# Interface edits in a minibinder against a T9SS type A sorting domain-containing protein

Target, from a Flavobacteriales bacterium (possibly one domain of the protein): MKRTLPHLLRSVSLLSLLAISAPAFSGSGECKTTANMNVQCSRASALLQIHVGNCKKIGKVVMQITDTQGRVLYREEGKAMTGELVRRLDKGVFPRGTHTLTVVAKDFAITQRFTIE

Starting minibinder, 64 residues: GYEELYRRLQNPDFQAFGIQILLADDDDEDLEAFFTLIEEPSPEGMERMMRKIMRKAARKAAAQ

Predicted starting complex, target first:
């Protein structure tokens, strides 16, 4: 044998802000729940609010908004270090009408229609 | 035919599938190439990318 492997230093403490507040009592470390998404597009608000929840860390993510003809009106690449992603976009940059929001991560893909009035 | 490839490429569900496959492989170059191809499709580019995505999908399925 050439060399014994050095012991990996245990990454024991990750002291960062944890997303523990949400899933504390999920079943036995198994993630069977699919990701969920809520799109809030109220006439009373100038904001389009997007909230994605997942039982595992989301990680790298791509978000796209397309029109009814499939044209990409908005694309954003990002990274969520928890199981929660919240985005607020200015509604005014989008034309009125029906749009499709698609959010894609390693472990899930969610597509949902919404309407700007 | 190339029309079928084009139609598939413009399908939002396929786009989501392709993006997810490419994200799992953590290859930013392939992801950017995919976005570019969606905006400016070419027959050769579409065929190459479709083959790449399907190969990666098959490999992932075999590993599961």
């Amino acid at each position: 044998m050439k060399r014994t492997l050095p012991h990996l230093l245990r990454s024991v403490s990750l002291l960062s802000l944890l997303a523990i507040s949400a899933p504390a009592f999920s079943g036995s470390g198994e993630c069977k729940t699919t990701a969920n998404m809520n799109v809030q597009c109220s006439r009373a608000s100038a904001l389009l609010q997007i909230h994605v929840g997942n039982c595992k860390k989301i990680g790298k993510v791509v978000m796209q908004i397309t029109d009814t003809q499939g044209r990409v009106l908005y694309r954003e690449e990002g990274k969520a270090m928890t199981g929660e992603l919240v985005r607020r976009l200015d509604k005014g940059v989008f034309p009125r009408g029906t749009h499709t929001l698609t959010v894609v991560a390693k472990d899930f893909a969610i597509t949902q229609r919404f309407t700007i009035e | 035919g190339y029309e079928e490839l084009y139609r598939r490429l413009q399908n939002p569900d396929f786009q989501a599938f392709g993006i997810q496959i490419l994200l799992a492989d953590d290859d930013d170059e392939d992801l950017e190439a995919f976005f570019t191809l969606i905006e400016e499709p070419s027959p050769e580019g579409m065929e190459r990318m479709m083959r790449k995505i399907m190969r990666k999908a098959a490999r992932k399925a075999a590993a599961q």

The site lay across a set of target strands and their adjoining loops. Target V62 and V104 formed a small hydrophobic patch, bordered by polar Q64 and charged K60, R75 and E77. The starting binder faced it with helices 2 and 3. All structures here were computed models, and all binding outcomes were predicted from them rather than measured.

## Mutant 1: Q20V

Q20V was predicted to be strongly deleterious relative to the starting design. In helix 2, Q20 had rested against target V104 and hydrogen-bonded to the backbone of target K106. Valine's side chain cannot form that bond and suits a helix less well, which may explain why no reliable binding pose emerged.

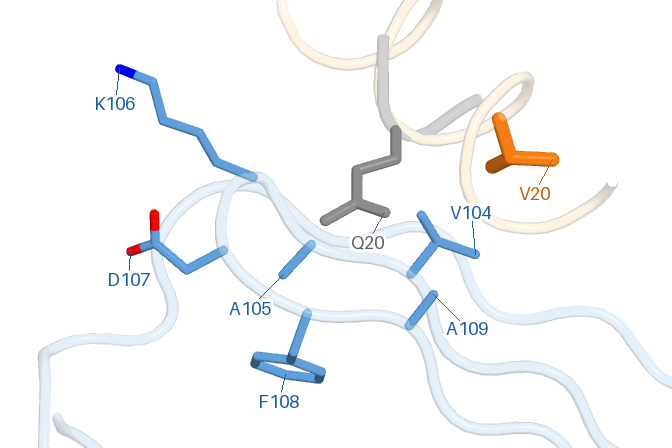
Q20V overlaid on the earlier pose, with the old side chain in gray, the new one in orange and target residues, including V104 and K106, in blue. Dashes in these pictures mark polar contacts in a single prediction; the discussion ignores those that don't recur across predictions.

## Mutant 2: A16R+A24D+F35E

Predicted affinity fell sharply with A16R+A24D+F35E, and the binder could not be placed with confidence. The helix 2 alanines had only grazed the target, whereas F35 in helix 3 had lain against target V62, R75 and E77. Glutamate there would remove hydrophobic cover and bring negative charge near target E77, though the bulky R16 could also have been responsible.

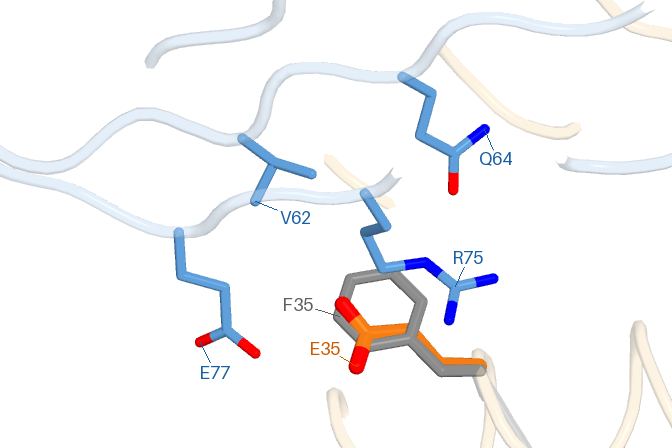
F35E overlaid on the earlier pose, beside target V62, Q64, R75 and E77.

## Mutant 3: L23V+D28Q+L31F

L23V+D28Q+L31F was predicted to destabilize the complex severely, leaving no dependable pose. Binder L23 had covered target K60, V62, V104 and A105, and binder D28 had formed a salt bridge with that lysine. A shorter valine and an uncharged glutamine plausibly weakened both interactions, while F31 may have crowded a spot where leucine had just brushed target V62 and E77.

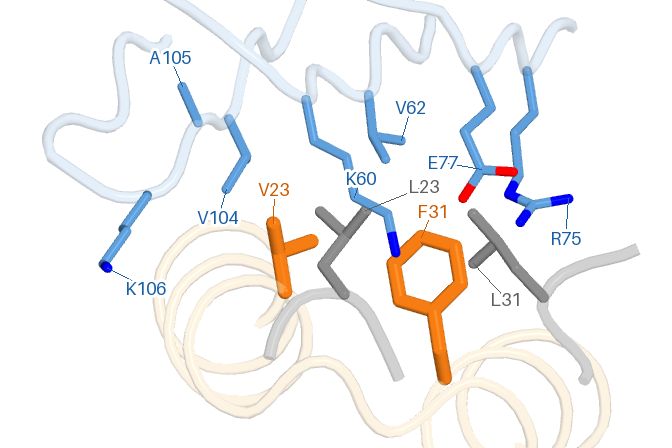
L23V and L31F near target K60, V62, E77 and V104.

## Mutant 4: I19T+D26Y+E39W

The I19T+D26Y+E39W mutant was predicted to bind far more weakly, and its placement was uncertain. Threonine offered less hydrophobic surface where I19 had met target V62 and V104. The aromatic replacements removed the charges that had paired loop residue D26 with target K60 and helix 3 residue E39 with target R75. Any of these losses could have mattered.

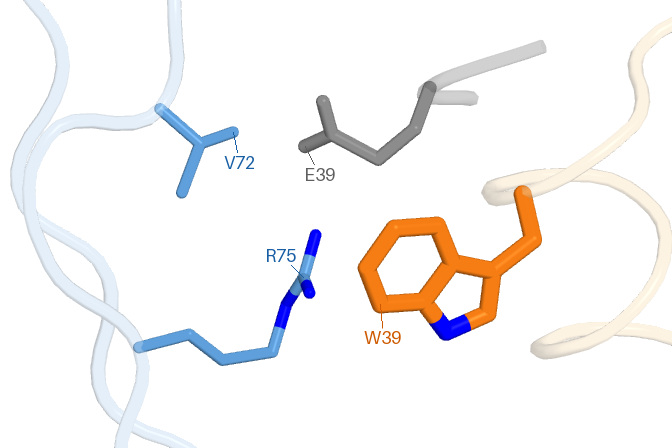
E39W overlaid on the earlier pose, beside target V72 and R75.

## Mutant 5: Q10R

Q10R was predicted to be beneficial. In helix 1, Q10 had made no persistent contact, but arginine lay against target G70 and R71. Its partners were not acidic, so the gain probably came from the longer side chain reaching this loop. The mutant became the best design so far, and R10 was carried forward.

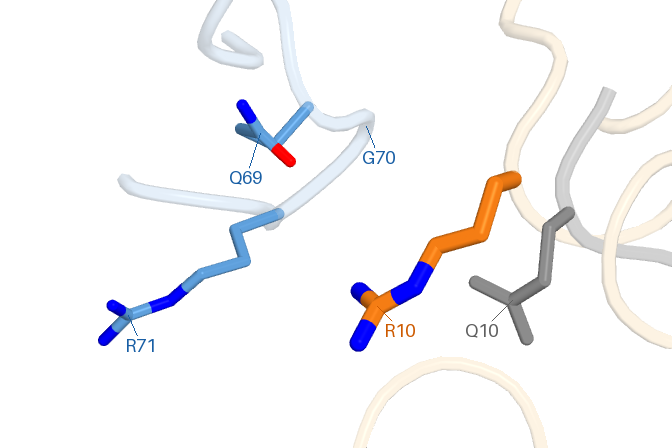
Q10R beside target Q69, G70 and R71.

## Mutant 6: P12L+I19E+L23M

Against the new best design so far, P12L+I19E+L23M was predicted to diminish binding greatly. No convincing pose was found. Placing a charge on target V62 and V104 through I19E was a likely cause, since burying a carboxylate is costly. However, the mutant also altered the well-packed L23 and replaced P12, which had skimmed target T66, T100 and T102.

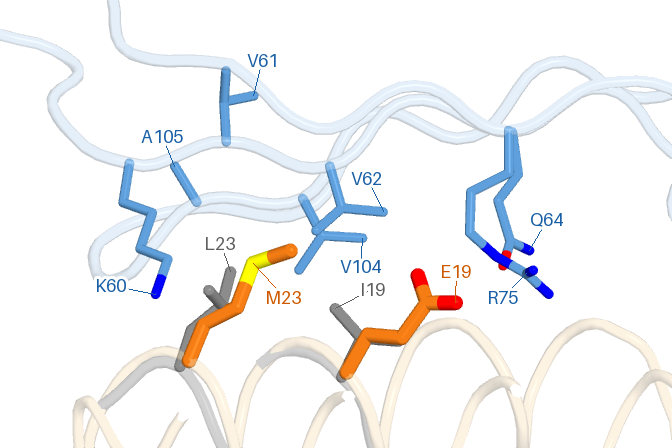
L23M and I19E overlaid on the earlier pose, near target K60, V62, Q64 and V104.

## Mutant 7: Q20N

Q20N was predicted to be neutral and was not kept. Asparagine gave up the packing against target V104 but hydrogen-bonded to the backbones of target A105 and K106. Set beside Q20V, this suggested that an amide able to reach the target backbone mattered more than its exact length.

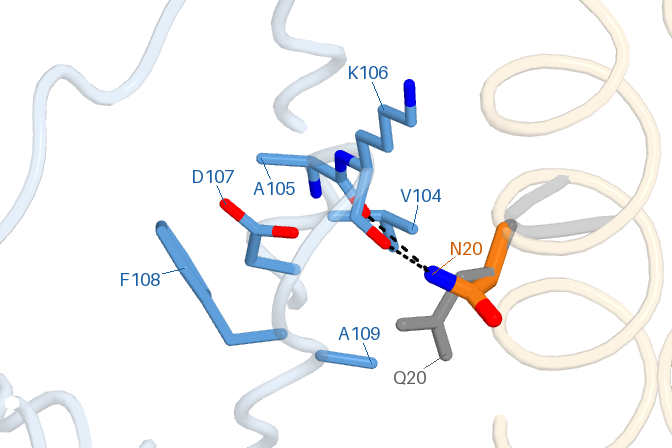
Q20N beside target V104, A105 and K106.

## Mutant 8: I19M+F35L+K60R

Predicted affinity rose with the binder edits I19M+F35L+K60R. M19 stayed on target V62 and V104, where its flexibility may have improved the fit. L35 lost phenylalanine's contact with target V62 but remained against target R75 and E77, and gained a backbone hydrogen bond to that arginine. Binder position 60, in helix 4, had no lasting target contact before or after.

Elsewhere, binder Q20 gained packing against target F108, and binder E39 against target V72 and R75, suggesting that the helices had settled differently. No edit could be credited alone, and all three passed into the best design so far.

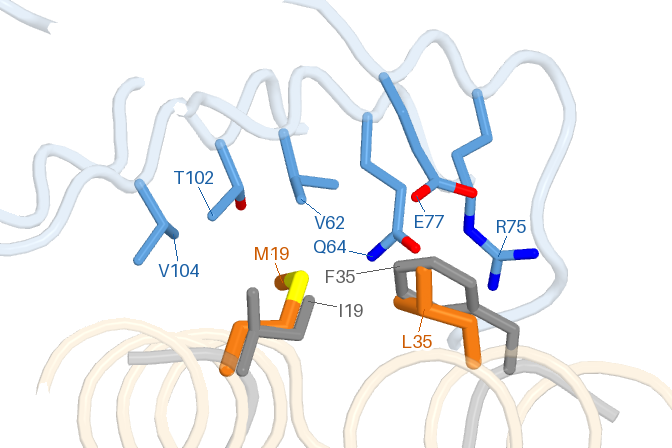
F35L and I19M near target V62, R75, E77 and V104.

## Mutant 9: L31E

L31E was predicted to destabilize the complex greatly and yielded no trustworthy pose. L31 in helix 3 had only lightly touched target V62 and E77. Glutamate would sit between a hydrophobic side chain and a like charge, probably a poor setting however little the leucine had contributed directly.

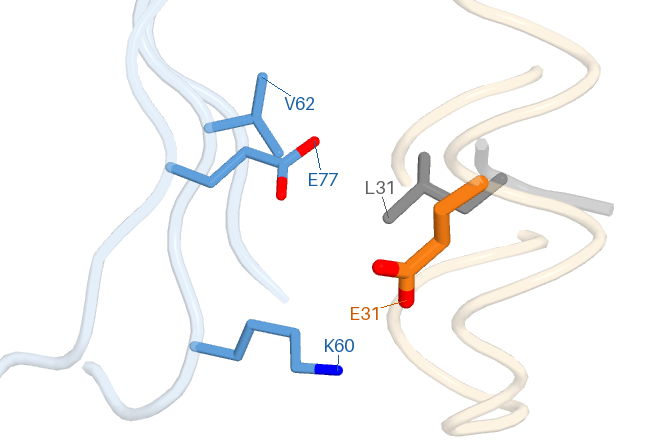
L31E beside target K60, V62 and E77.

## Mutant 10: A16D+D28Q+I38L

A16D+D28Q+I38L was predicted to be highly deleterious, with the binding pose unresolved. A16 had sat at the edge of contact with target T102, V104, A109 and T111, none of which could balance an aspartate's charge. D28Q again removed the salt-bridge partner of target K60. I38L, near target V72 and R75, looked milder but was not tested separately.

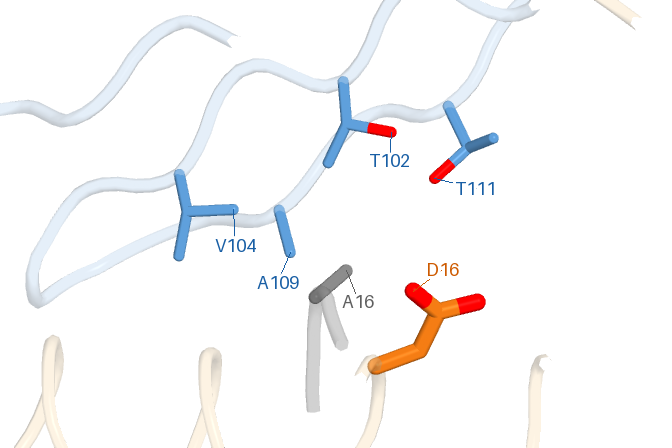
A16D overlaid on the earlier pose, facing target T102, V104, A109 and T111.

## Mutant 11: Q20E+L23F+L35Q

With Q20E+L23F+L35Q, predicted affinity fell steeply. E20 touched target A109 in place of V104 and F108 and lost the hydrogen bond to target K106. Q35 kept only its packing against target R75. The larger F23 spread over more of the target, yet binder M19 lost contact with target V62. The wider reach of one residue apparently could not offset a poorer fit around it.

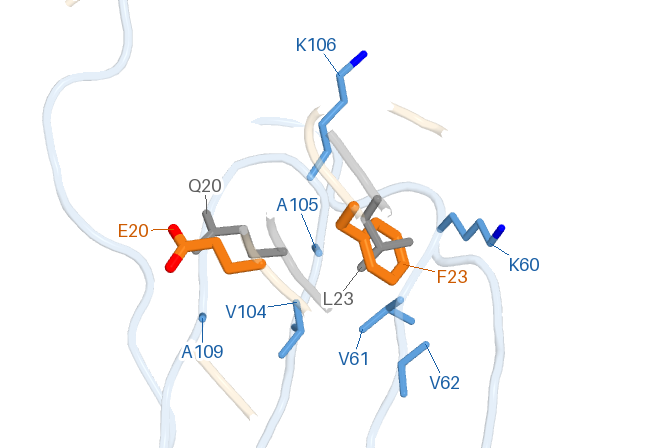
L23F and Q20E near target K60, V62, V104, K106 and A109.

## Mutant 12: Q20D+D28I+E39L

Q20D+D28I+E39L was predicted to bind much more weakly and had no well-defined pose. Hydrophobic residues at binder positions 28 and 39 could not sustain the salt bridges to target K60 and R75. Aspartate at position 20 also lacked the hydrogen-bond donor shared by glutamine and asparagine, a possible further cost.

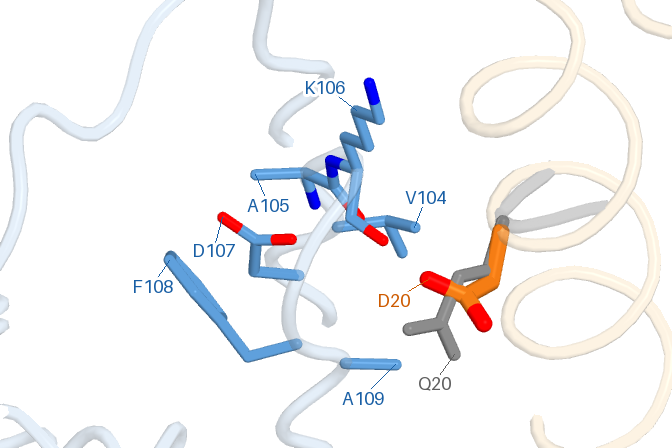
Q20D overlaid on the earlier pose, beside target V104, K106, D107 and F108.

## Mutant 13: R10E+Q20D+E39Y

A large fall in predicted affinity followed R10E+Q20D+E39Y, and the model gave no secure placement. R10 had by then been only lightly touching target Q69, G70 and R71. Losing the salt bridge to target R75, or putting an acid near target D107 at binder position 20, may have mattered more, but the effects could not be separated.

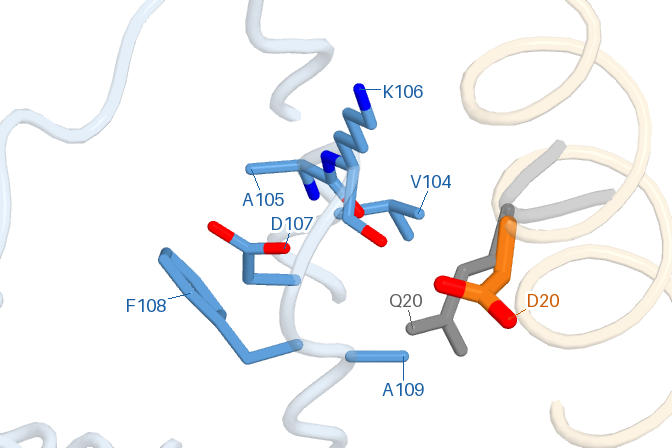
Q20D superimposed on the earlier pose, along target V104 through A109.

## Mutant 14: P12N+A16G+A24W

P12N+A16G+A24W was predicted to diminish binding severely. N12 made only glancing contacts where proline had rested on target T100, and G16 merely grazed target V104. W24 engaged target K106 no more than alanine had. These small contact changes did not explain so large a drop, although glycine may have loosened helix 2.

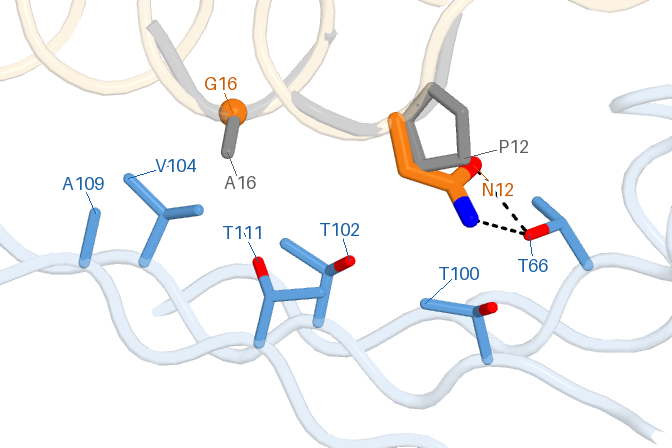
P12N and A16G near target T66, T100, T102 and V104.

## Mutant 15: R10Q+L35F+E39S

R10Q+L35F+E39S, which reversed two retained edits, was predicted to be deleterious. F35 regained target V62 but lacked the backbone hydrogen bond to target R75, and neither Q10 nor S39 held a stable contact. The missing salt bridge from binder position 39 plausibly added to the cost of the reversions.

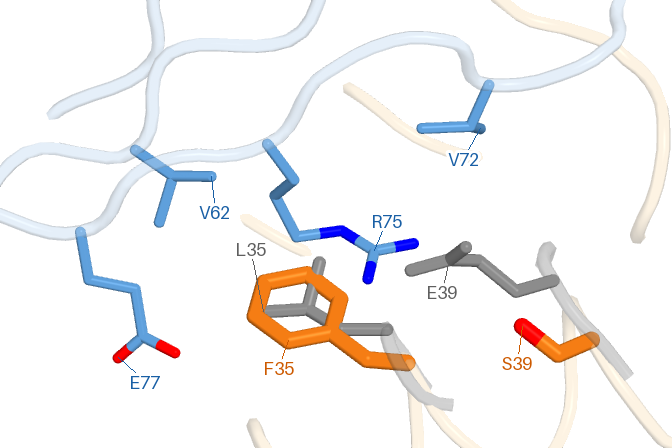
L35F and E39S near target V62, V72, R75 and E77.

## Mutant 16: R10K+D13E+A16P

R10K+D13E+A16P was predicted to destabilize the complex strongly. K10 and E13 lost their predecessors' faint contacts, while P16 met target T102 and binder L31 gained packing against target V62. The contacts alone did not account for the outcome. A proline at position 16, lacking a backbone NH, may have distorted helix 2.

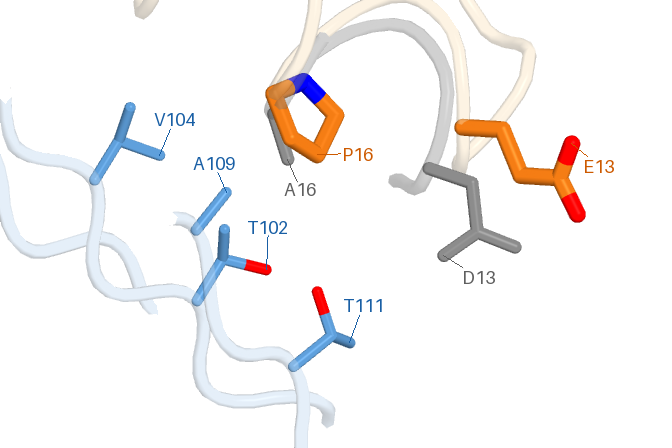
A16P and D13E near target T102, V104, A109 and T111.

## Mutant 17: E4A+E32Q+E39D

E4A+E32Q+E39D was predicted to boost binding, and all three edits were kept. In helix 3, E32 had sat close to the like-charged target E77, whereas Q32 hydrogen-bonded to it. The shorter D39 preserved the salt bridge to target R75 with less packing, and position 4 in helix 1 still made no regular contact. Binder D13 gained a hydrogen bond to target T111, while binder L35 lost its backbone bond to target R75. Relief of charge repulsion was a plausible explanation, though E32Q was never isolated.

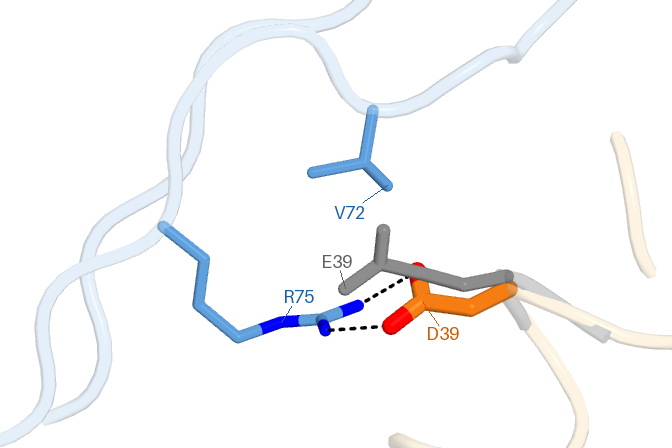
E39D beside target V72 and R75.

## The final design

Mutant 17 was the best design overall, carrying E4A+Q10R+I19M+E32Q+F35L+E39D+K60R. It was predicted to bind far more tightly than the starting design, with a confidently modelled interface.

Final sequence: GYEALYRRLRNPDFQAFGMQILLADDDDEDLQAFLTLIDEPSPEGMERMMRKIMRKAARRAAAQ

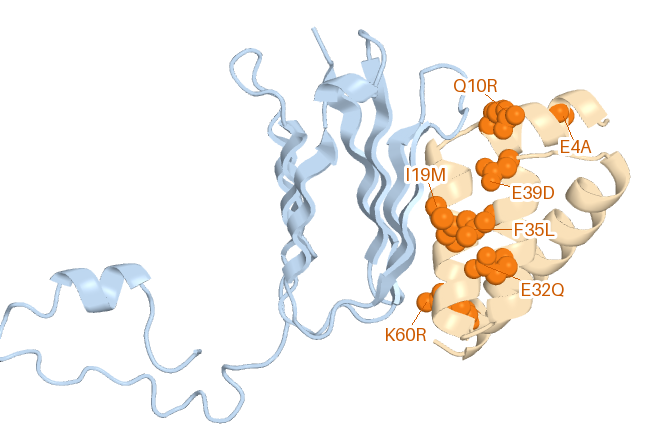
The final complex, with the target in pale blue, the binder in pale orange and side chains that differ from the start as orange spheres.

## What this target wants from a binder

At the center, the predictions favored hydrophobic side chains over target V62 and V104, supplied by binder M19 and L23, with L31 nearby and L35 against target R75 and E77. Around them, they favored neutral amides: binder Q15 for target Q64, glutamine or asparagine at position 20 for the target K106 backbone, and Q32 for target E77. Acids at binder positions 28 and 39 paired with target K60 and R75. At the periphery, binder R10 reached target G70, while P12 and D13 met target T100 and T111, respectively.

The predictions most clearly disfavored valine at binder position 20 and glutamate at 31, each tested alone. Combined edits also argued, less decisively, against polar residues at 19 or 35, acids at 20, removing the charges at 28 or 39, and replacing A16 with a charged or helix-disrupting residue.